The target was the DUF2442 domain-containing protein from Pseudomonas.

Target sequence: MASMKRPRLQAVQPHPGKRLELAFTNGQRFELDMSDALASHPGLAPLSKGKAFEGVTLGDGGWTVEWPELDIQIGADTLLLDALAQAAARRKHLCSVPEIALTLK

Starting minibinder sequence: NLTEKQIEQIYELREKVFKEKGGDNPEEFLKKNLNISKEDLEKEIKKLERQGFSPEDIFKFLMGKYAPEQYDEIFDKMFDEVLNQ

Here is the predicted structure of the unmutated complex.
Amino acid sequence: MASMKRPRLQAVQPHPGKRLELAFTNGQRFELDMSDALASHPGLAPLSKGKAFEGVTLGDGGWTVEWPELDIQIGADTLLLDALAQAAARRKHLCSVPEIALTLK
Amino acid sequence: NLTEKQIEQIYELREKVFKEKGGDNPEEFLKKNLNISKEDLEKEIKKLERQGFSPEDIFKFLMGKYAPEQYDEIFDKMFDEVLNQ
Repeated sequence: MASMKRPRLQAVQPHPGKRLELAFTNGQRFELDMSDALASHPGLAPLSKGKAFEGVTLGDGGWTVEWPELDIQIGADTLLLDALAQAAARRKHLCSVPEIALTLK
Repeated sequence: NLTEKQIEQIYELREKVFKEKGGDNPEEFLKKNLNISKEDLEKEIKKLERQGFSPEDIFKFLMGKYAPEQYDEIFDKMFDEVLNQ
């Protein structure tokens, strides 16, 4: 089985609605909605104000993203896990027919 | 492709593994084991505390930044454990 070593980020781009577009060195790409993270984590709350979120850039050679004006950083591993979680939730939604309805028959 | 359940298991396992790694004194673990001076590490910790990050988040972040190979081994084991069940 191939190792799931954590990849680095090679690109990050902010989008409206507190979303990040993430491109990893292994070719994986994600769009991550950060609205819940910004609302629930006190360390990230300043990113909700004004245009602060738009200042994101890669940090530490792609091991982090950072907002230099606020000296805020997030690890690429956390972003990857969050992106995988949102992607899995989207796949479950697209696989339409509710499982409970099938089992109640 | 990972299911929501597998991803939740990975989140839980990451918290467990890093809590066990840090033991009773996570800050002392960092001071002994990271490739950074004790003075610079203390400055990083104080900055992250002022920003409102939890001790658990601080520990994981600093491990990833200053001990990336050890972090990668933990990360890989977490996925292997969940995918091989």

Every structure here was modeled, and every binding outcome is a prediction drawn from those models, not a measurement.

The first trial, Y71F, seemed to hurt predicted binding badly. In helix 5 of the binder, Tyr71 had rested against the target's Arg6 and Asp77 and hydrogen-bonded to the aspartate. Phenylalanine kept the ring without the hydroxyl, and the variant could not be placed reliably on the target, suggesting that this hydrogen bond was an anchor. The starting design remained the incumbent.

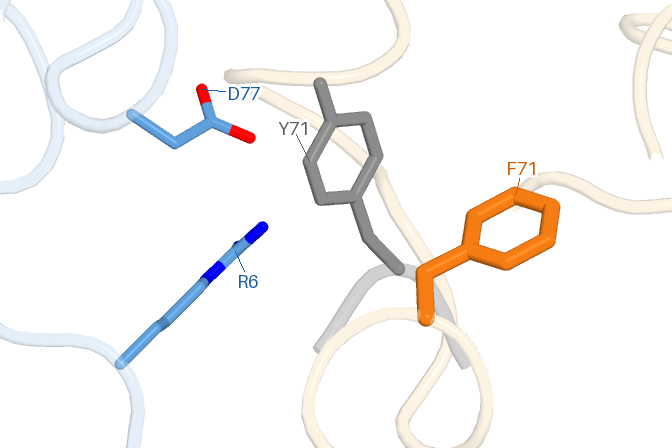
Y71F beside target Arg6 and Asp77, with the old side chain in gray, the new one in orange and target residues in blue. Each close-up shows one of several predicted models, with close polar atoms joined by dashes; the discussion ignores those that don't recur across predictions.

The next trial paired L48F with F75W, and predicted affinity improved over the incumbent. In binder helix 3, Leu48 had made no stable contact, and Phe48 only grazed the target's Gln73. In helix 5, Phe75 had lain against target Arg6, Asp77 and Leu80. Trp75 kept those partners, added Met4, Lys5, Pro7 and Leu81, and hydrogen-bonded to the target backbone at Met4 and Lys5. An indole offers both a broader surface and an NH donor, though this trial alone could not divide the credit. Both substitutions were carried forward.

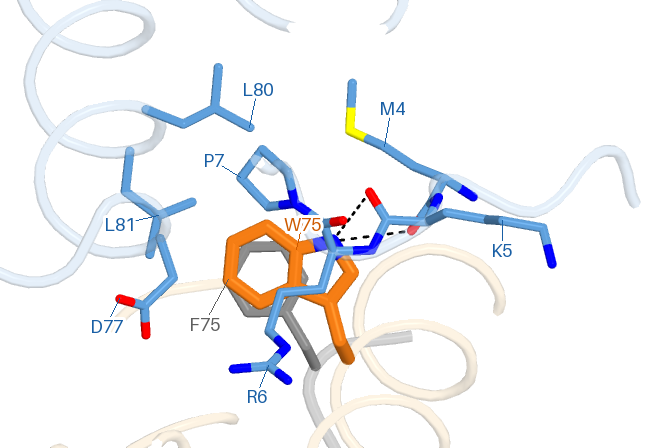
F75W among target Met4, Lys5, Arg6, Pro7, Asp77, Leu80 and Leu81.

For T3S, the predicted binding verdict was neutral. Thr3, in the binder's opening loop, had only brushed the target's Ala88, and serine did the same. Threonine's extra methyl group apparently contributed little, and the incumbent stayed.

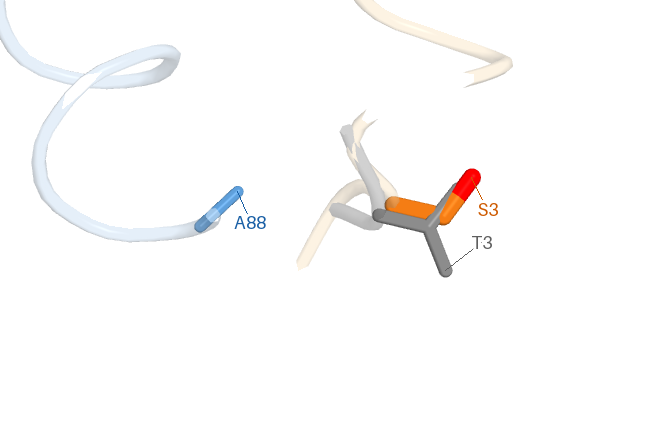
T3S beside target Ala88.

With I10L applied, modeled binding to the target was maintained. Either isomer at this helix 1 position leaned on the target's Leu81, so the contact seemed to tolerate a change in branching. Elsewhere, the binder's Asp72 stopped packing against target Arg6, at no evident net cost. The substitution was not kept.

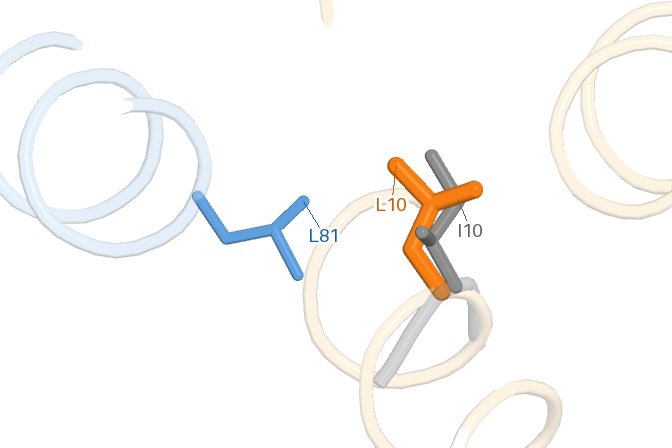
I10L next to target Leu81.

When Y11W and K47R were made together, predicted binding went down sharply. Tyr11, in binder helix 1, had packed against target Leu81 and hydrogen-bonded to the Asp82 side chain and the backbone of both residues. Trp11 touched the same residues but made none of those bonds. In helix 3, Arg47 preserved the lysine's salt bridge to target Asp71 and added a hydrogen bond to Gln73. The binder's Glu4 also lost contact with target Ala89. The missing tyrosine bonds looked the likelier cause, although a paired trial could not establish that.

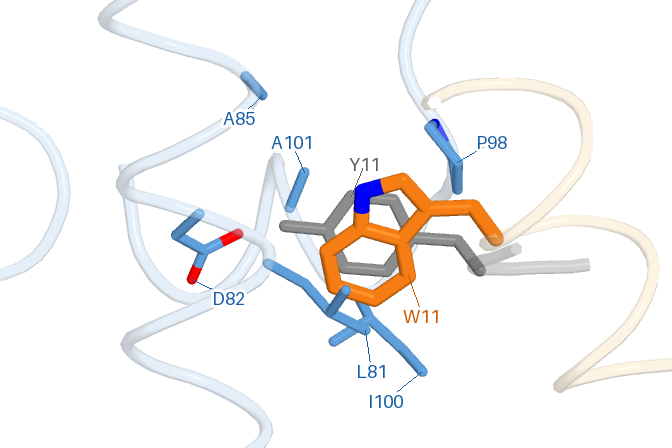
Y11W with target Leu81, Asp82, Ala85, Pro98, Ile100 and Ala101.

The combination of L2Q and Y71I appeared to do severe harm to predicted binding. The binder's Leu2, in the opening loop, had hydrogen-bonded to target Arg91 through its backbone, which glutamine could in principle also do. Isoleucine at binder position 71, however, offered neither the ring nor the hydroxyl that had met target Arg6 and Asp77. No trustworthy bound arrangement emerged, echoing Y71F, though a cost from L2Q could not be excluded.

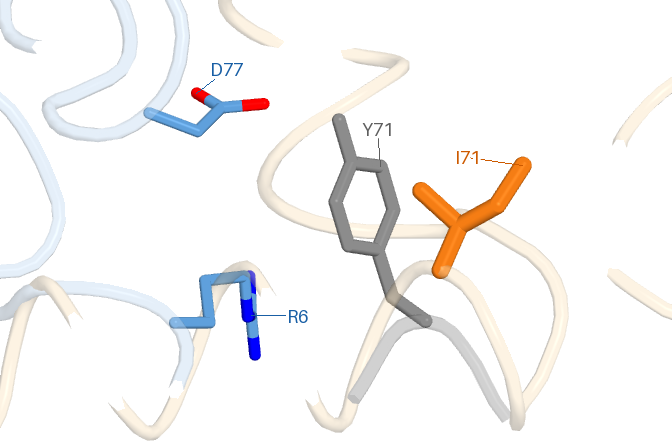
Y71I, overlaid on the earlier design's pose, near target Arg6 and Asp77.

After T3S and W75F, predicted affinity was greatly diminished versus the incumbent. The binder's Ser3 still skimmed target Ala88, while Phe75 fell back to target Arg6, Asp77 and Leu80, giving up the backbone hydrogen bonds and wider packing. A new contact between binder Phe79 and target Leu84 did not compensate. Because T3S alone had been neutral and Phe48 was still present, the loss pointed to Trp75 as the main source of the earlier gain.

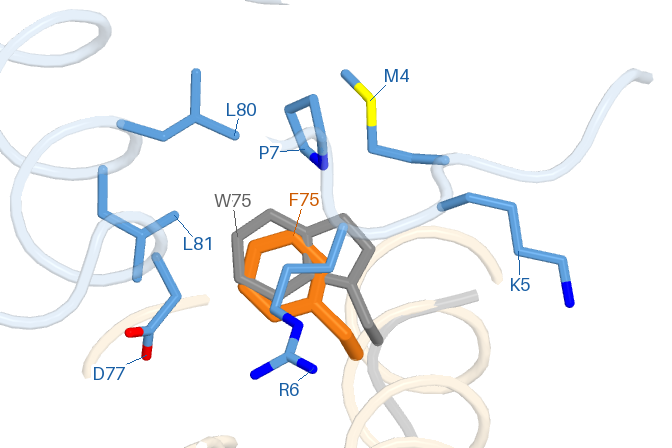
W75F amid target Met4, Lys5, Arg6, Pro7, Asp77, Leu80 and Leu81.

On Y71F with D72L, the computed verdict was strongly unfavorable. Asp72, next to Tyr71 in binder helix 5, had formed a salt bridge with the target's Arg6. The pair removed that negative charge along with the hydroxyl facing target Asp77, and the complex could no longer be modeled with confidence. Since Y71F had already been very damaging alone, the trial said little about Asp72 itself.

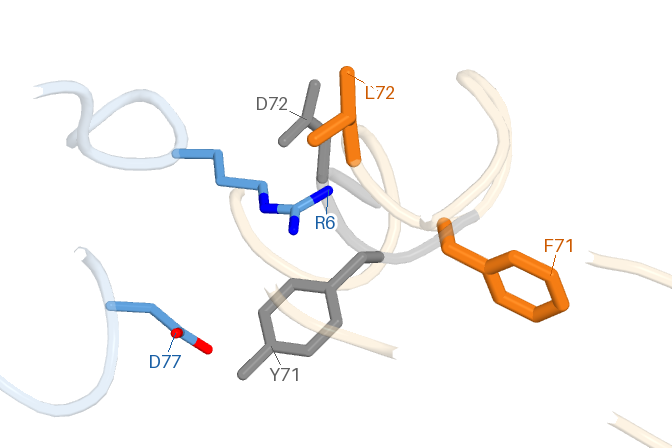
Y71F and D72L alongside target Arg6 and Asp77.

With R14H applied, binding was predicted to be much reduced. From binder helix 1, Arg14 had made a salt bridge with target Asp77, hydrogen-bonded to Thr78 and lain along Leu81. Histidine is shorter and mostly uncharged at neutral pH, so it probably lacked both the reach and the charge for this role. The variant's position on the target was left uncertain.

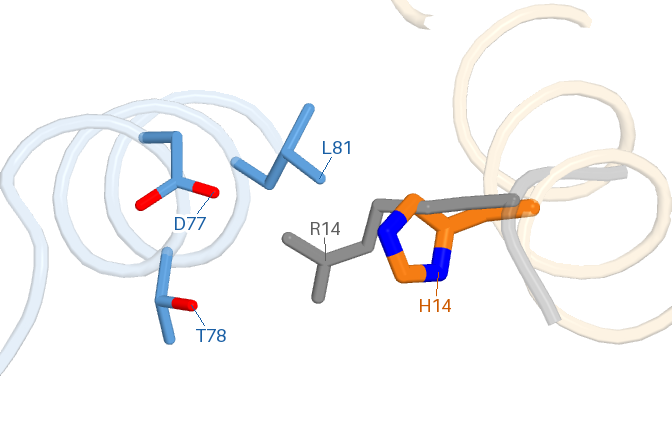
R14H, overlaid on the earlier design's pose, with target Asp77, Thr78 and Leu81.

When Q51R was made in the binder, predicted binding went down. Gln51, in helix 3, had hydrogen-bonded to the backbone of target Asp71. Arginine bonded to the backbone of target Leu70 instead and settled against Ile72, while the main-chain bond to target Gly43 survived. The new contacts apparently did not repay the lost one, perhaps because the shorter, neutral amide fitted this stretch of backbone better.

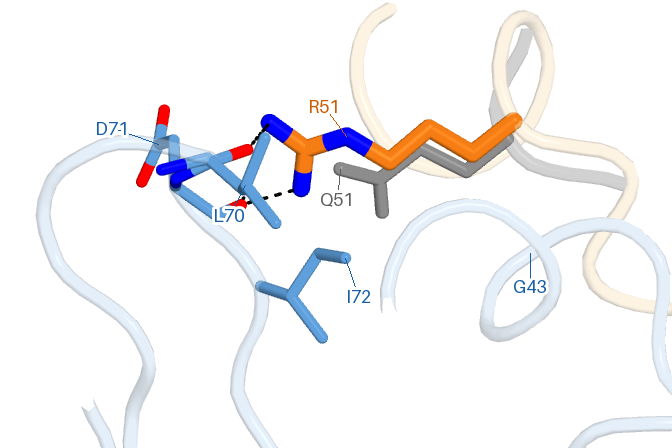
Q51R near target Gly43, Leu70, Asp71 and Ile72.

The F61L substitution seemed to hurt modeled binding. In binder helix 4, Phe61 had pressed against target Thr64 and Gln73, whereas leucine made only glancing contact with Thr64, Ile74 and Gly75. The binder's Lys65 gained contacts with target Asp60 and Gln73, but its Asp72 lost packing against target Arg6 and its Trp75 lost the bond to target Lys5. The smaller side chain may have left this patch underfilled and let the binder shift.

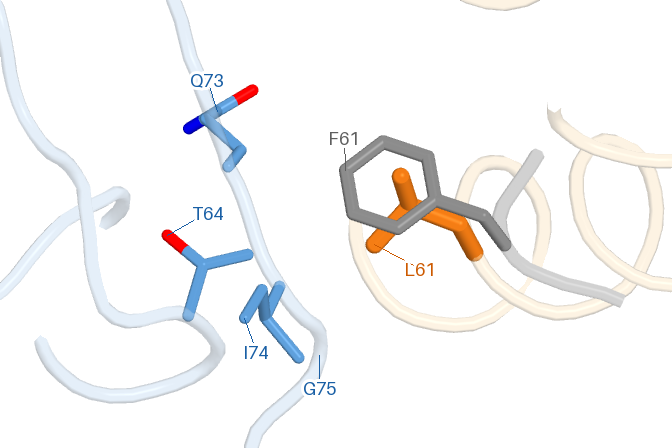
F61L facing target Thr64, Gln73, Ile74 and Gly75.

Under K47R alone, the incumbent's predicted affinity was retained. Like lysine, the binder's new arginine packed against target Asp71 and formed a salt bridge with it. An added hydrogen bond to that residue's backbone brought no clear benefit, so Lys47 stayed. This result also made Y11W the probable culprit in the earlier pairing.

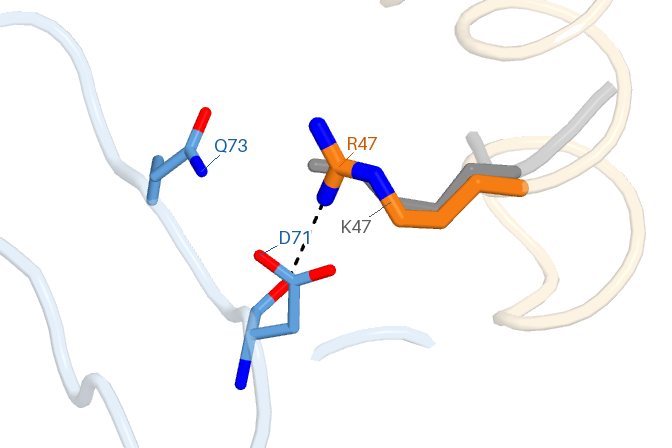
K47R beside target Asp71 and Gln73.

For K47Y, the predicted binding verdict was heavily unfavorable. Tyrosine could not supply the salt bridge between binder Lys47 and target Asp71, and no dependable model of the complex resulted. Set beside the tolerated arginine, this suggested that the position needed a positive charge, a flexible side chain, or both.

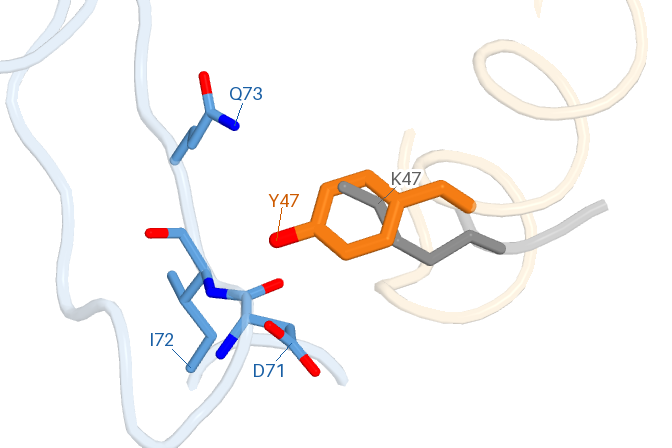
K47Y with target Asp71, Ile72 and Gln73.

With F61H in place, expected binding to the target was reduced. The binder's His61 scarcely reached target Thr64 and Gln73, where phenylalanine had packed, and closer contact between binder Phe48 and target Gln73 did not make up the difference. Leucine had offered hydrophobicity and histidine a flat ring, but the site seemed to prefer the larger phenylalanine, which has both.

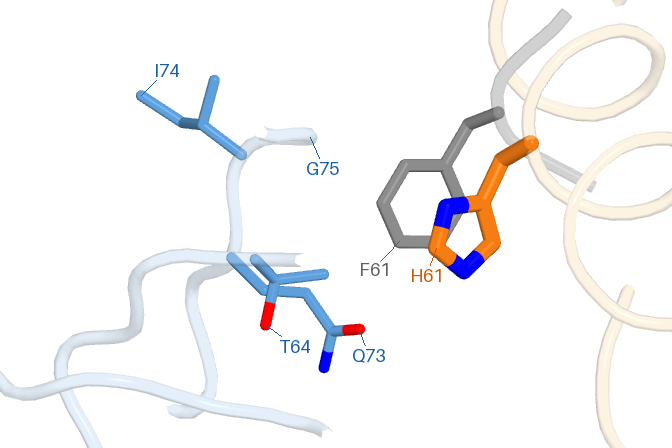
F61H facing target Thr64, Gln73, Ile74 and Gly75.

When Y71N and D72W were introduced, predicted binding fell steeply. In binder helix 5, asparagine was probably too short to replace tyrosine against target Arg6 and Asp77, while tryptophan put a bulky neutral ring where the salt bridge to Arg6 had been. As with every other variant lacking Tyr71, no convincing placement was found, so the separate effect of D72W remained unknown.

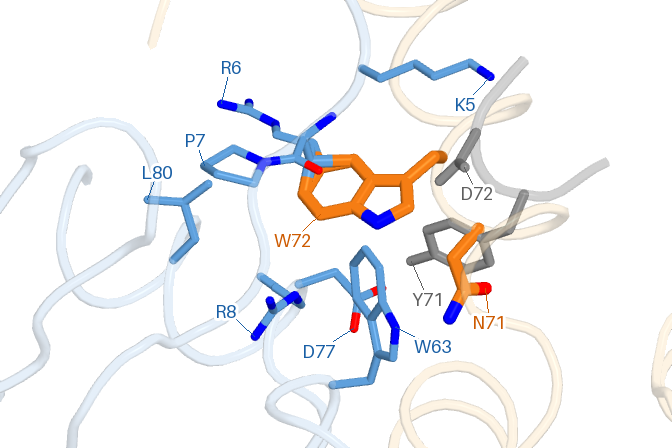
Y71N and D72W among target Lys5, Arg6, Pro7, Arg8, Trp63, Asp77 and Leu80.

The D76E substitution seemed to help predicted binding. Asp76, in binder helix 5, had hydrogen-bonded to the target's Ser3, and glutamate packed against that serine instead. An extra methylene preserves the charge while adding reach, which may have suited the target's N-terminal loop, but the contacts alone did not explain the gain. Glu76 joined Phe48 and Trp75 in the new incumbent.

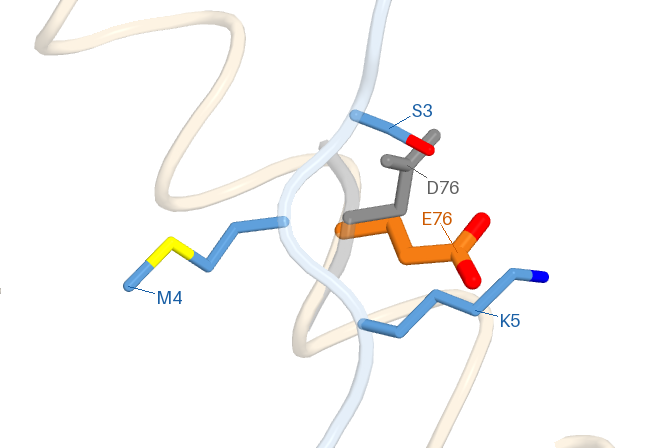
D76E next to target Ser3, Met4 and Lys5.

Following I7V and F53Y, predicted affinity was diminished versus the incumbent. In binder helix 1, valine kept isoleucine's contacts with target Leu84 and Ala85. In the loop after helix 3, Phe53 had nestled against target His41, Gly43 and Leu44, but tyrosine retained only His41. Its hydroxyl may have been hard to accommodate there, although the smaller valine could also have contributed. Neither substitution was kept.

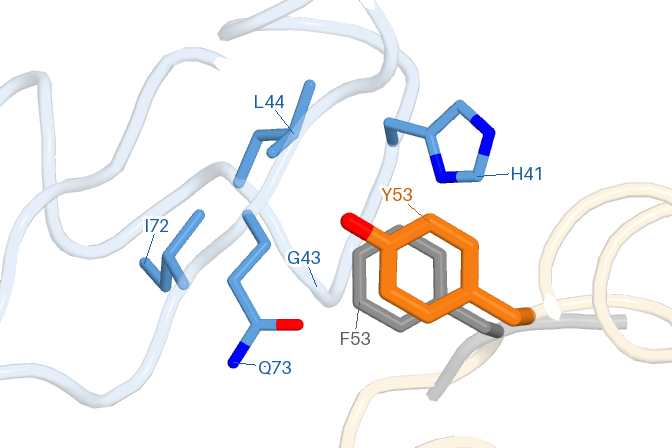
F53Y with target His41, Gly43, Leu44, Ile72 and Gln73.

Turning to L83E, the modeled binding verdict was unfavorable. Leu83, near the end of binder helix 5, had made no lasting contact with the target, and glutamate only brushed target Met4. Farther away, the backbone hydrogen bond from binder Gly64 to target Arg6 disappeared. The local contacts offered no clear explanation, so the effect may have been indirect. The incumbent stood.

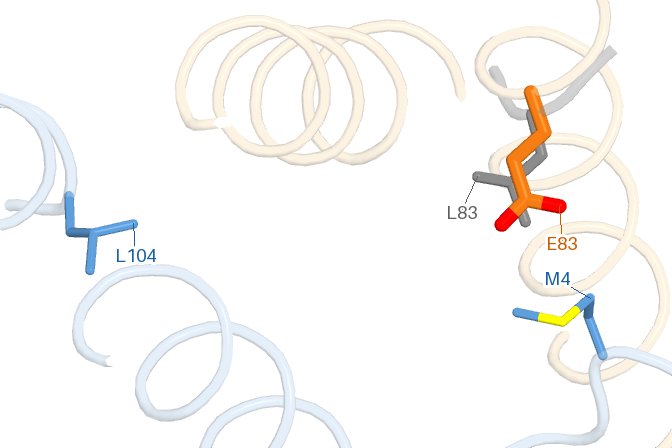
L83E near target Met4 and Leu104.

The best design overall carried L48F, F75W and D76E. Its interface was modeled with confidence, and it was predicted to bind far better than the starting design.

Final sequence: NLTEKQIEQIYELREKVFKEKGGDNPEEFLKKNLNISKEDLEKEIKKFERQGFSPEDIFKFLMGKYAPEQYDEIWEKMFDEVLNQ

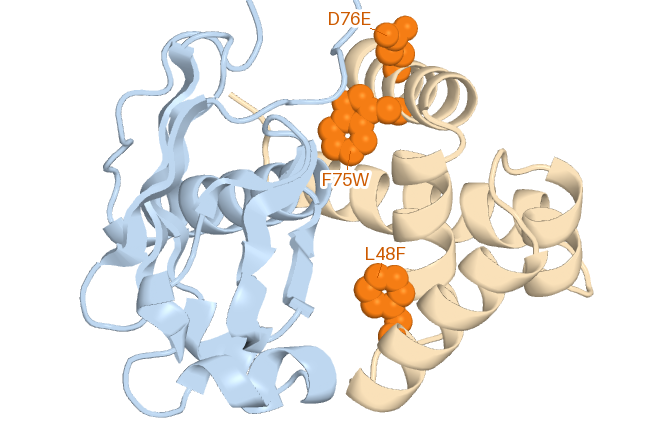
The whole final complex, with the target in pale blue, the binder in pale orange and the L48F, F75W and D76E side chains as orange spheres.

Taken together, the predictions favored a binder that gripped the target's N-terminal loop and the helix running from Asp77. On binder helix 5, they called for tyrosine at 71, with its hydroxyl available to target Asp77, and tryptophan at 75, which combined broad packing with hydrogen bonding to the loop's backbone. Glutamate was preferred to aspartate at 76. Binder Asp72 supplied a salt bridge to target Arg6, though its value was never isolated. On binder helix 1, the models favored arginine at 14 for target Asp77 and Thr78, and probably tyrosine at 11 for target Leu81 and Asp82.

Elsewhere on the binder, the predictions favored lysine or arginine at 47 opposite target Asp71, glutamine at 51, and phenylalanine at 61 and, less certainly, at 53. Positions 3 and 10 accepted conservative substitutions, and Phe48 had no demonstrated benefit of its own. The changes to avoid, according to these models, were stripping the tyrosines of their hydrogen bonds, removing the positive charges that faced target aspartates, shrinking the aromatic side chains at 61 and 75, and replacing Leu83 with glutamate.